# A minibinder against a cyanobacterial lipoprotein

A lone tryptophan stood out at the modelled binding site of this lipoprotein from Cyanobacteriota, on a surface made largely of strands that mixed small nonpolar residues with serines and charged side chains.

Target sequence: MIRVALLFSLVLVTGCSSPRPTPRPDLNGLLRQSVNSRRDPSLGGRWLASLGQRNGRERVELIDLRNRSPVPLPGLNRADAQPISVSVSGDGQRLAVVQQREDRTELVLYRRKIGATQRLPLDPPGVPRSVSLDGSGRRLAVQVSRNGRWDVDLIRLP

The starting binder, 64 residues long: HRPKYRATLRKDQTLVVERLADDPDDDNEVVPVVPADPSGSAGFKAAAAAIFELGDDLEVVIEE

This is the structural model for those sequences.
Amino acid sequence: MIRVALLFSLVLVTGCSSPRPTPRPDLNGLLRQSVNSRRDPSLGGRWLASLGQRNGRERVELIDLRNRSPVPLPGLNRADAQPISVSVSGDGQRLAVVQQREDRTELVLYRRKIGATQRLPLDPPGVPRSVSLDGSGRRLAVQVSRNGRWDVDLIRLP
Amino acid sequence: HRPKYRATLRKDQTLVVERLADDPDDDNEVVPVVPADPSGSAGFKAAAAAIFELGDDLEVVIEE
């Protein structure tokens, strides 16, 4: 296991790291993520999902970047659930969300065509933290805490 | 099969990516680090994007 790159470039790197001899534009492009005023952004095609704060409470938001307009998400932002992580598929039709309910943290899949969430079980059980959908919306990576350790689950979706 | 890349997700959600050298005695090439965002999941999402794109060519390591 490699804990640290040869340099502590984490804090100081703005493209000035000494051990960076040749940029890899294809790999760098893949690994970059936009960091803006919203929390936990996820870009899928022309769709931007994020956790926006409203009245001291975070909500899942989805923006169609083609026309820069927000997208209604009926059935998703329940009053009894606090979102922690969100990801959107390339066609903008699926959102994976980790959300905190009073008694548990759960992973759900929201399908815009249905307007409803579906809870996705974790086997073995664990506490999900982060999600990422692939472009097709058929593969989902989930960061899960189990017995004090972090796992990555890969879930195939129909 | 031998992976060509390794992505290490550190405890603070910093992602470090290496291109593994063909000769195991040579140093790996390190890609610039994505800065930590302790309140978000940017490092994990970057790792997941790499998993989906690179498949078997990528080894993923999660620090405890």
């Amino acid at each position: 296991m490699i804990r640290v790159a040869l340099l502590f470039s984490l804090v100081l790197v703005t493209g000035c790291s000494s051990p960076r001899p040749t940029p890899r534009p294809d790999l760098n492009g893949l690994l970059r993520q936009s960091v803006n005023s919203r929390r936990d952004p996820s870009l899928g095609g022309r769709w931007l999902a994020s956790l926006g704060q409203r009245n001291g409470r975070e909500r899942v938001e989805l923006i169609d970047l083609r026309n820069r307009s927000p997208v209604p998400l009926p059935g998703l932002n329940r009053a009894d659930a606090q979102p922690i992580s969100v990801s959107v598929s390339g066609d903008g039709q699926r959102l994976a969300v980790v959300q905190q309910r009073e008694d548990r943290t759960e992973l759900v899949l929201y399908r815009r065509k249905i307007g409803a969430t579906q809870r996705l079980p974790l086997d073995p059980p664990g506490v999900p933290r982060s999600v990422s959908l692939d472009g097709s919306g058929r593969r989902l990576a989930v960061q899960v805490s189990r017995n004090g350790r972090w796992d990555v689950d890969l879930i195939r979706l129909p | 099969h031998r992976p060509k890349y390794r992505a290490t997700l550190r405890k603070d959600q910093t992602l470090v990516v290496e291109r593994l050298a063909d000769d195991p005695d040579d140093d790996n090439e390190v890609v610039p680090v994505v800065p930590a965002d302790p309140s978000g999941s940017a490092g994990f999402k970057a790792a997941a994007a790499a998993i989906f794109e690179l498949g078997d060519d990528l080894e993923v390591v999660i620090e405890e």

All structures here were predicted, and every verdict on binding was computed from them rather than measured.

At the start, binder F44 lay against target S130, V131, A141, V142, Q143 and V152, while binder F52 covered target S132, L133, D134, R139, L140 and A141. On the same binder helix, S41 and K45 engaged target D40, and I51 met target L154. Binder I62 rested on target W150 and V152, and binder E64 on target R149.

Each design was made from the template, meaning the best design so far, and ranked against it.

## The loop leading into the helix

Mutant P38E showed diminished predicted binding. This binder loop proline had only grazed target R129, and with glutamate the binder could not be placed reliably. Proline restricts the backbone, so it may have helped shape the approach to the helix.

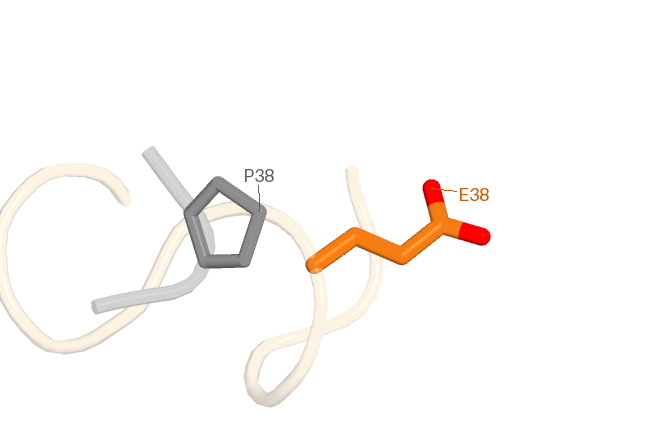
P38E, with the old side chain gray and the new one orange; target residues, blue in the close-ups, were too distant to draw here. Only one of the repeated predictions is pictured each time, with dashes for its possible hydrogen bonds; a bond that most other predictions lack is treated as absent in the text.

Were the binder to take on A36S, the expected result would be a loss of binding. The loop alanine had no lasting contact with the target, and the serine design gave no dependable complex, so the contacts did not explain the loss.

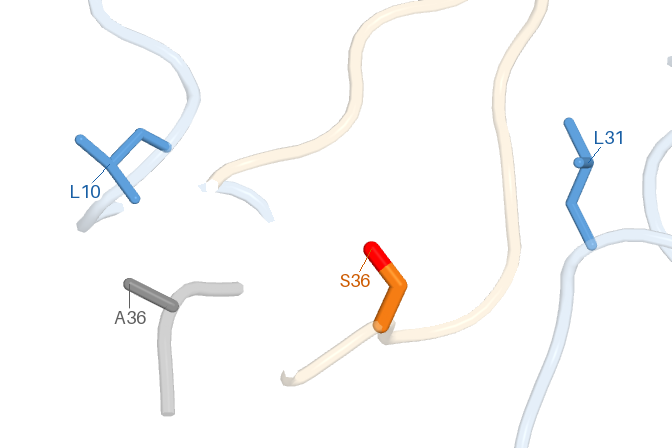
A36S laid onto the template's pose, with target L10 and L31.

## Along the binder helix

For A46S, predicted affinity was diminished versus the template. The alanine had brushed target L31, whereas the serine design had no trustworthy placement. Serine favors helices less than alanine does, which may have mattered more than that faint contact.

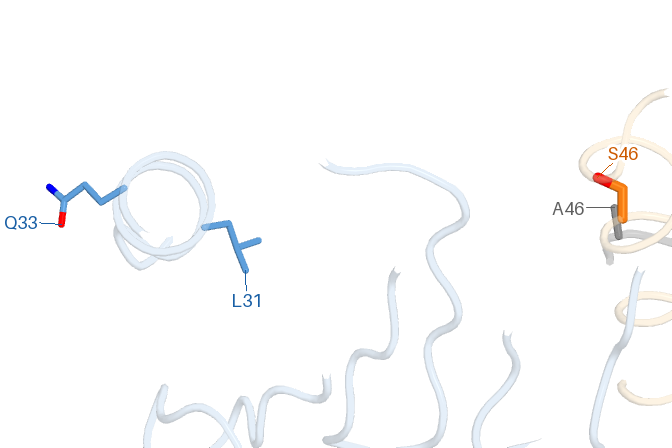
A46S with target L31 and Q33.

When F44M went into the binder, computed affinity for the target fell. The ring had spread over the target strands around V131, A141 and V152, and with methionine the binding arrangement became uncertain. Methionine is also nonpolar, but its flexible chain probably made a poor substitute for a broad, flat ring.

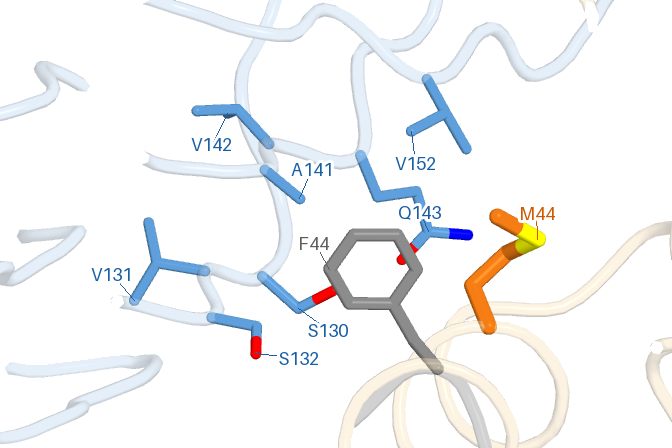
F44M with target S130, V131, S132, A141, V142, Q143 and V152.

## The framework around the binding face

The next edit was R10V, and modelled binding worsened. The arginine, on the binder's first strand, had no regular target partner, and the valine design yielded no reliable complex. Valine generally suits strands, and the contacts offered no reason for the decline.

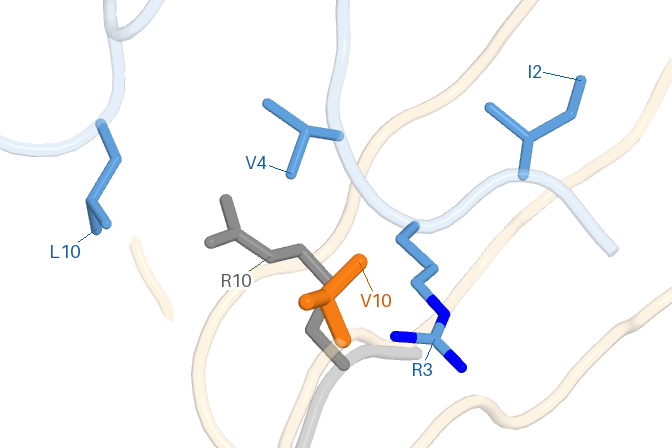
R10V laid onto the template's pose, with target I2, R3, V4 and L10.

With V61Y in place, the binder was predicted to underperform the template. Binder V61 sat on the third strand and, unlike its neighbor I62, had no persistent target contact. The tyrosine design could not be positioned with confidence, perhaps because the larger residue disturbed that strand.

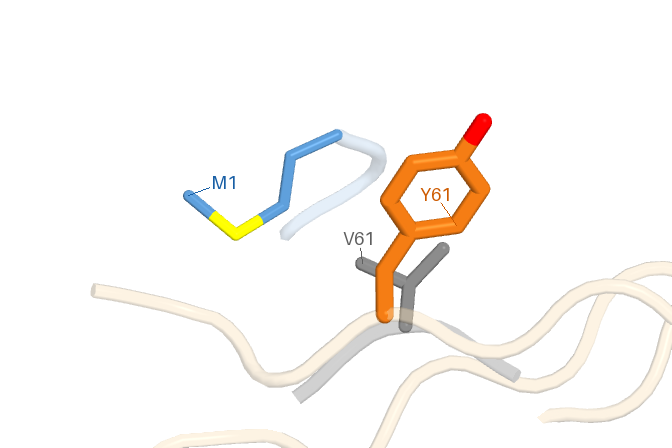
V61Y laid onto the template's pose, with target M1.

Mutant R19W had weaker predicted binding. The arginine, on the binder's second strand, had not consistently reached the target, and the tryptophan design settled into no clear position. The cause remained unresolved.

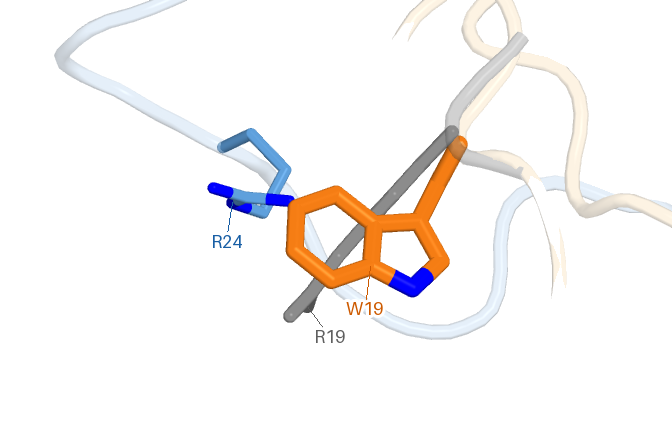
R19W laid onto the template's pose, with target R24.

Were the binder to carry V33I, the computed result would be a loss of binding. This loop valine had no stable target contact, yet adding a single methylene group left the complex uncertain. The contacts did not show why.

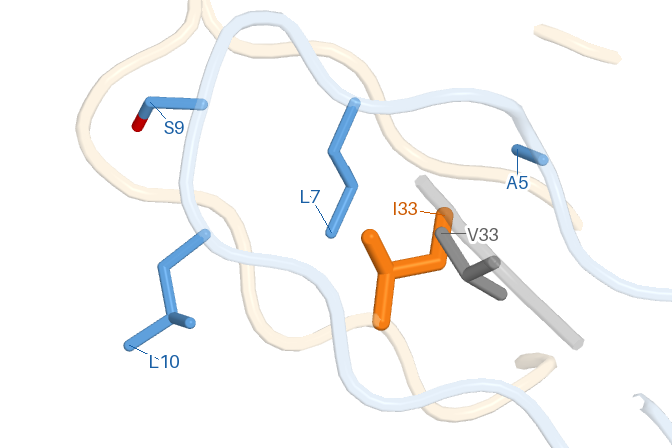
V33I with target A5, L7, S9 and L10.

For V16L, modelled affinity was lower than the template's. The valine, on the binder's second strand, had no sustained target contact, and leucine gave no credible placement. Valine branches close to the backbone, which suits strands, so the cost may have arisen within the binder's own fold.

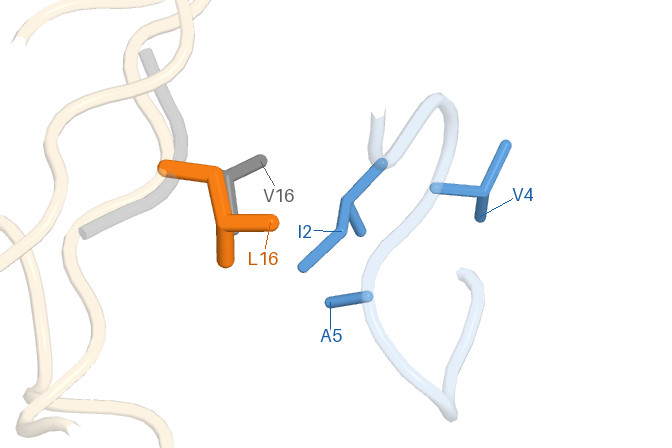
V16L laid onto the template's pose, with target I2, V4 and A5.

When V61F was put into the binder, predicted affinity fell. As with tyrosine, replacing a valine outside the contact surface left the binder's position in doubt. Phenylalanine lacks tyrosine's hydroxyl, so aromatic bulk or the loss of valine's shape was the likelier shared problem. The starting design remained the template.

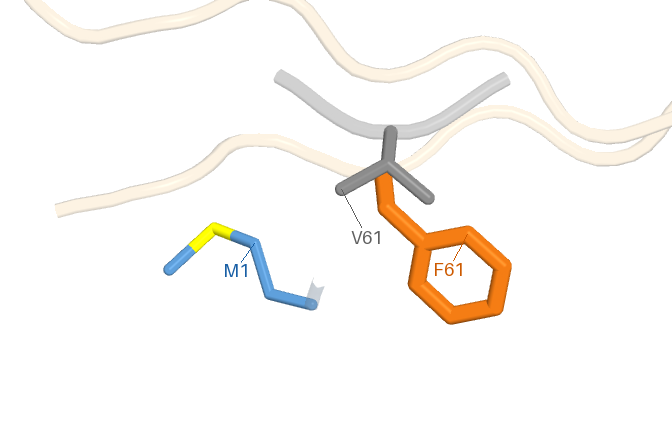
V61F laid onto the template's pose, with target M1.

## Where the helix and tail met the target

Next came S41H, and predicted binding improved. Early in the binder helix, serine had hydrogen-bonded to target D40 through both backbone and side chain. Histidine instead lay against target D40, I84, R129 and S130, and hydrogen-bonded to S130 and the backbone of I84. Its polar ring apparently suited this patch by offering both packing surface and hydrogen bonds.

The binder also shifted. Its S39 traded a backbone hydrogen bond to target R39 for one to target R129, and its K45 lost a bond to the backbone of target D40. The S41H design became the template.

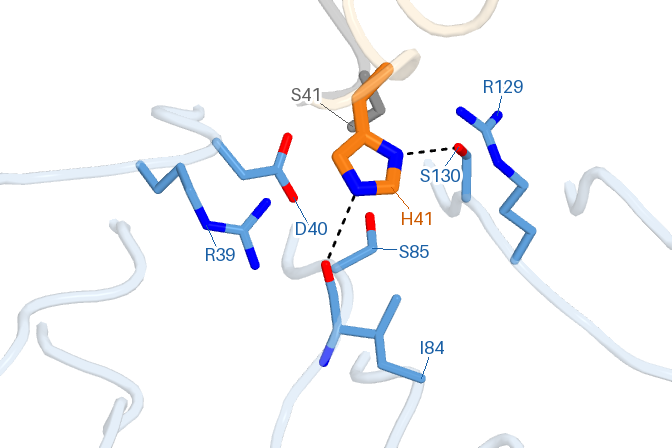
S41H with target R39, D40, I84, S85, R129 and S130.

With A47L in place, the binder was predicted to outbind the template. The helix alanine had made no steady contact, while leucine just reached target V152. The backbone bond from binder S39 to target R129 disappeared. Leucine may have extended the nonpolar face beside binder F44, though so light a touch did not fully explain the gain. A47L was carried forward with S41H.

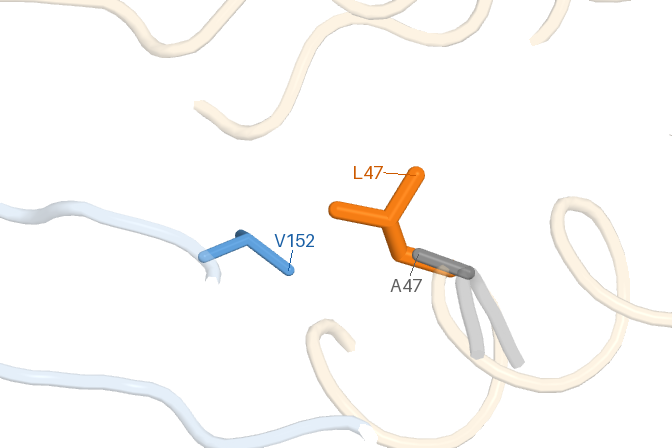
A47L with target V152.

Mutant E64Q showed enhanced predicted binding. In the template, the binder's terminal glutamate lay against target R149 and formed a salt bridge with it. Glutamine kept the packing but exchanged the bridge for a hydrogen bond to the backbone of target W150. A neutral amide may have suited this spot because it can donate as well as accept hydrogen bonds. However, glutamate had also bonded to that backbone in the starting design, so the bond alone was an incomplete explanation. E64Q joined the template.

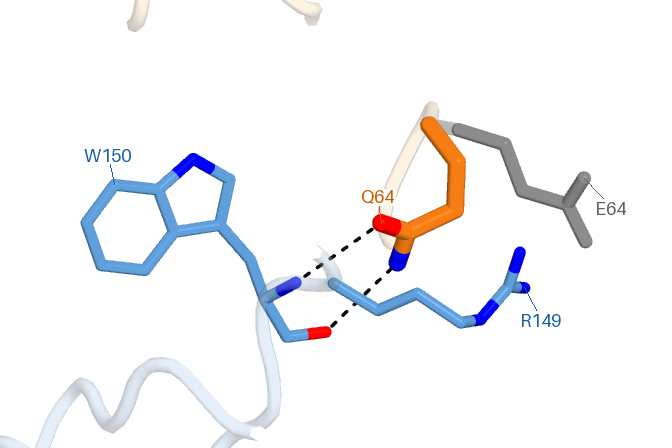
E64Q with target R149 and W150.

## The phenylalanines over the target strands

Were the binder to take on F44T, the predicted result would be a large loss of binding. Phenylalanine had spanned target S130, V131, A141, V142, Q143 and V152, and threonine left no convincing complex. Together with F44M, this suggested a need for a broad nonpolar ring, from which small, polar threonine departed further.

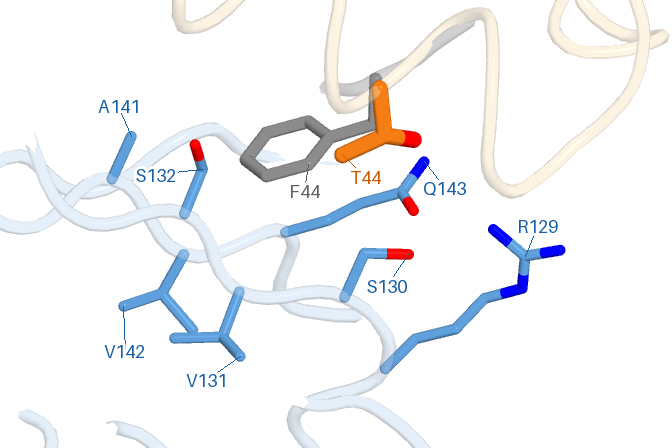
F44T laid onto the template's pose, with target R129 to S132 and A141 to Q143.

For F52N, computed affinity dropped far below the template's. Binder F52 had covered target S132 to D134 and R139 to A141, with its backbone hydrogen-bonded to R139. The asparagine design had no reliable placement, plausibly because a short amide could not replace that packing.

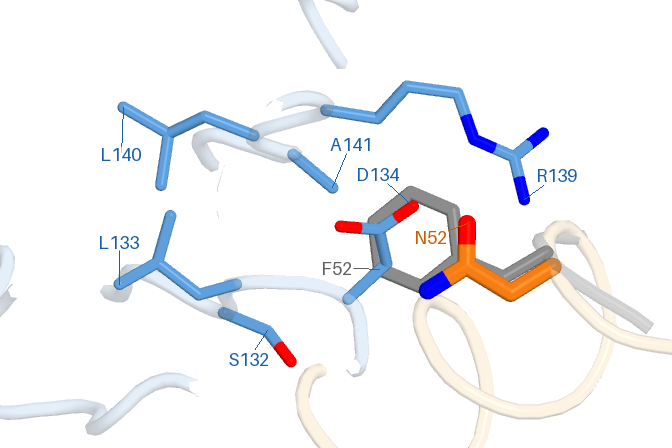
F52N laid onto the template's pose, with target S132 to D134 and R139 to A141.

When F52T went into the binder, expected affinity fell steeply. The same ring was removed, and again no clear complex emerged. Threonine's methyl group probably restored too little nonpolar surface, and its branching is also unfavorable in helices.

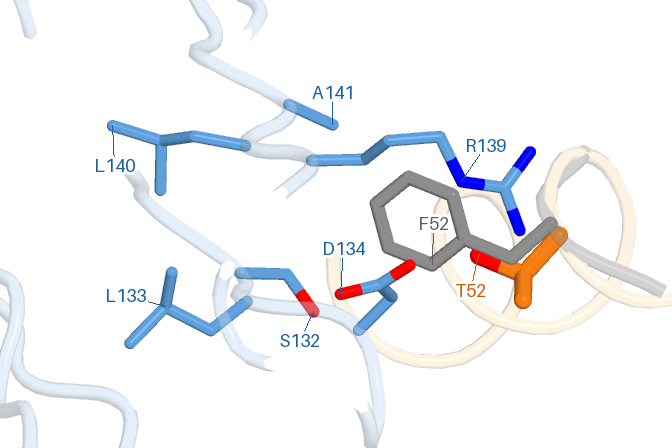
F52T laid onto the template's pose, with target S132 to D134 and R139 to A141.

The edit F52L followed, and modelled binding worsened greatly. Leucine still rested on target D134 and R139, but lost the packing on target S132, L133, L140 and A141, along with the backbone hydrogen bond. Since leucine is nonpolar and comfortable in helices, the ring's size and shape were probably what all three replacements lacked.

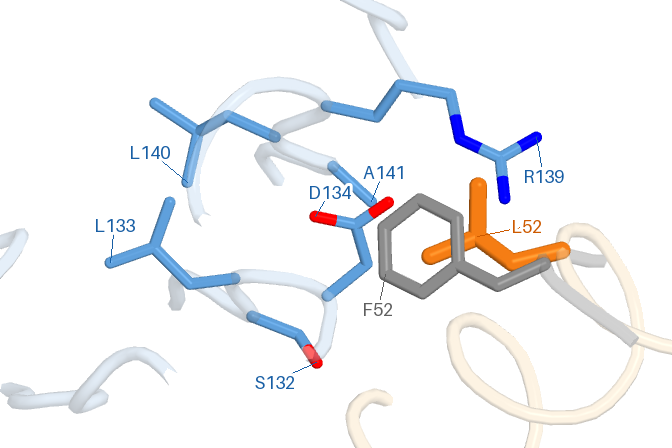
F52L with target S132 to D134 and R139 to A141.

## The whole interface

The best design carried S41H/A47L/E64Q. It ranked far above the start in predicted binding, and its interface was modelled with confidence.

Final sequence: HRPKYRATLRKDQTLVVERLADDPDDDNEVVPVVPADPSGHAGFKALAAAIFELGDDLEVVIEQ

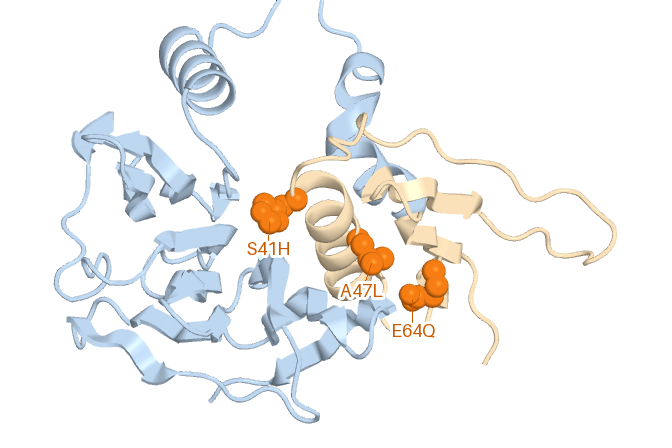
The final complex, with the target pale blue, the binder pale orange and the side chains of S41H/A47L/E64Q as orange spheres.

The predictions favored a binder helix that laid two phenylalanines on the target strands, F44 near target V131 and V142, and F52 near target L133 and L140. They preferred histidine at binder position 41, bonding to target S130 and the I84 backbone, leucine at 47 near target V152, and glutamine at 64 beside target R149 and W150.

Other contacts supported the final model but were never varied. Binder K45 formed a salt bridge with target D40, and binder Q13 and the G40 backbone hydrogen-bonded to target Q143 and R129, respectively. Binder I51, E53 and L54 lay against target L154, L6 and L7 in turn, and binder I62 against target W150 and V152.

Above all, the predictions argued against smaller or nonaromatic side chains at binder positions 44 and 52. They also disfavored aromatic rings at 61, serine at 36 or 46, glutamate at 38 and the other framework edits tried, even mild ones at residues with no lasting target contact.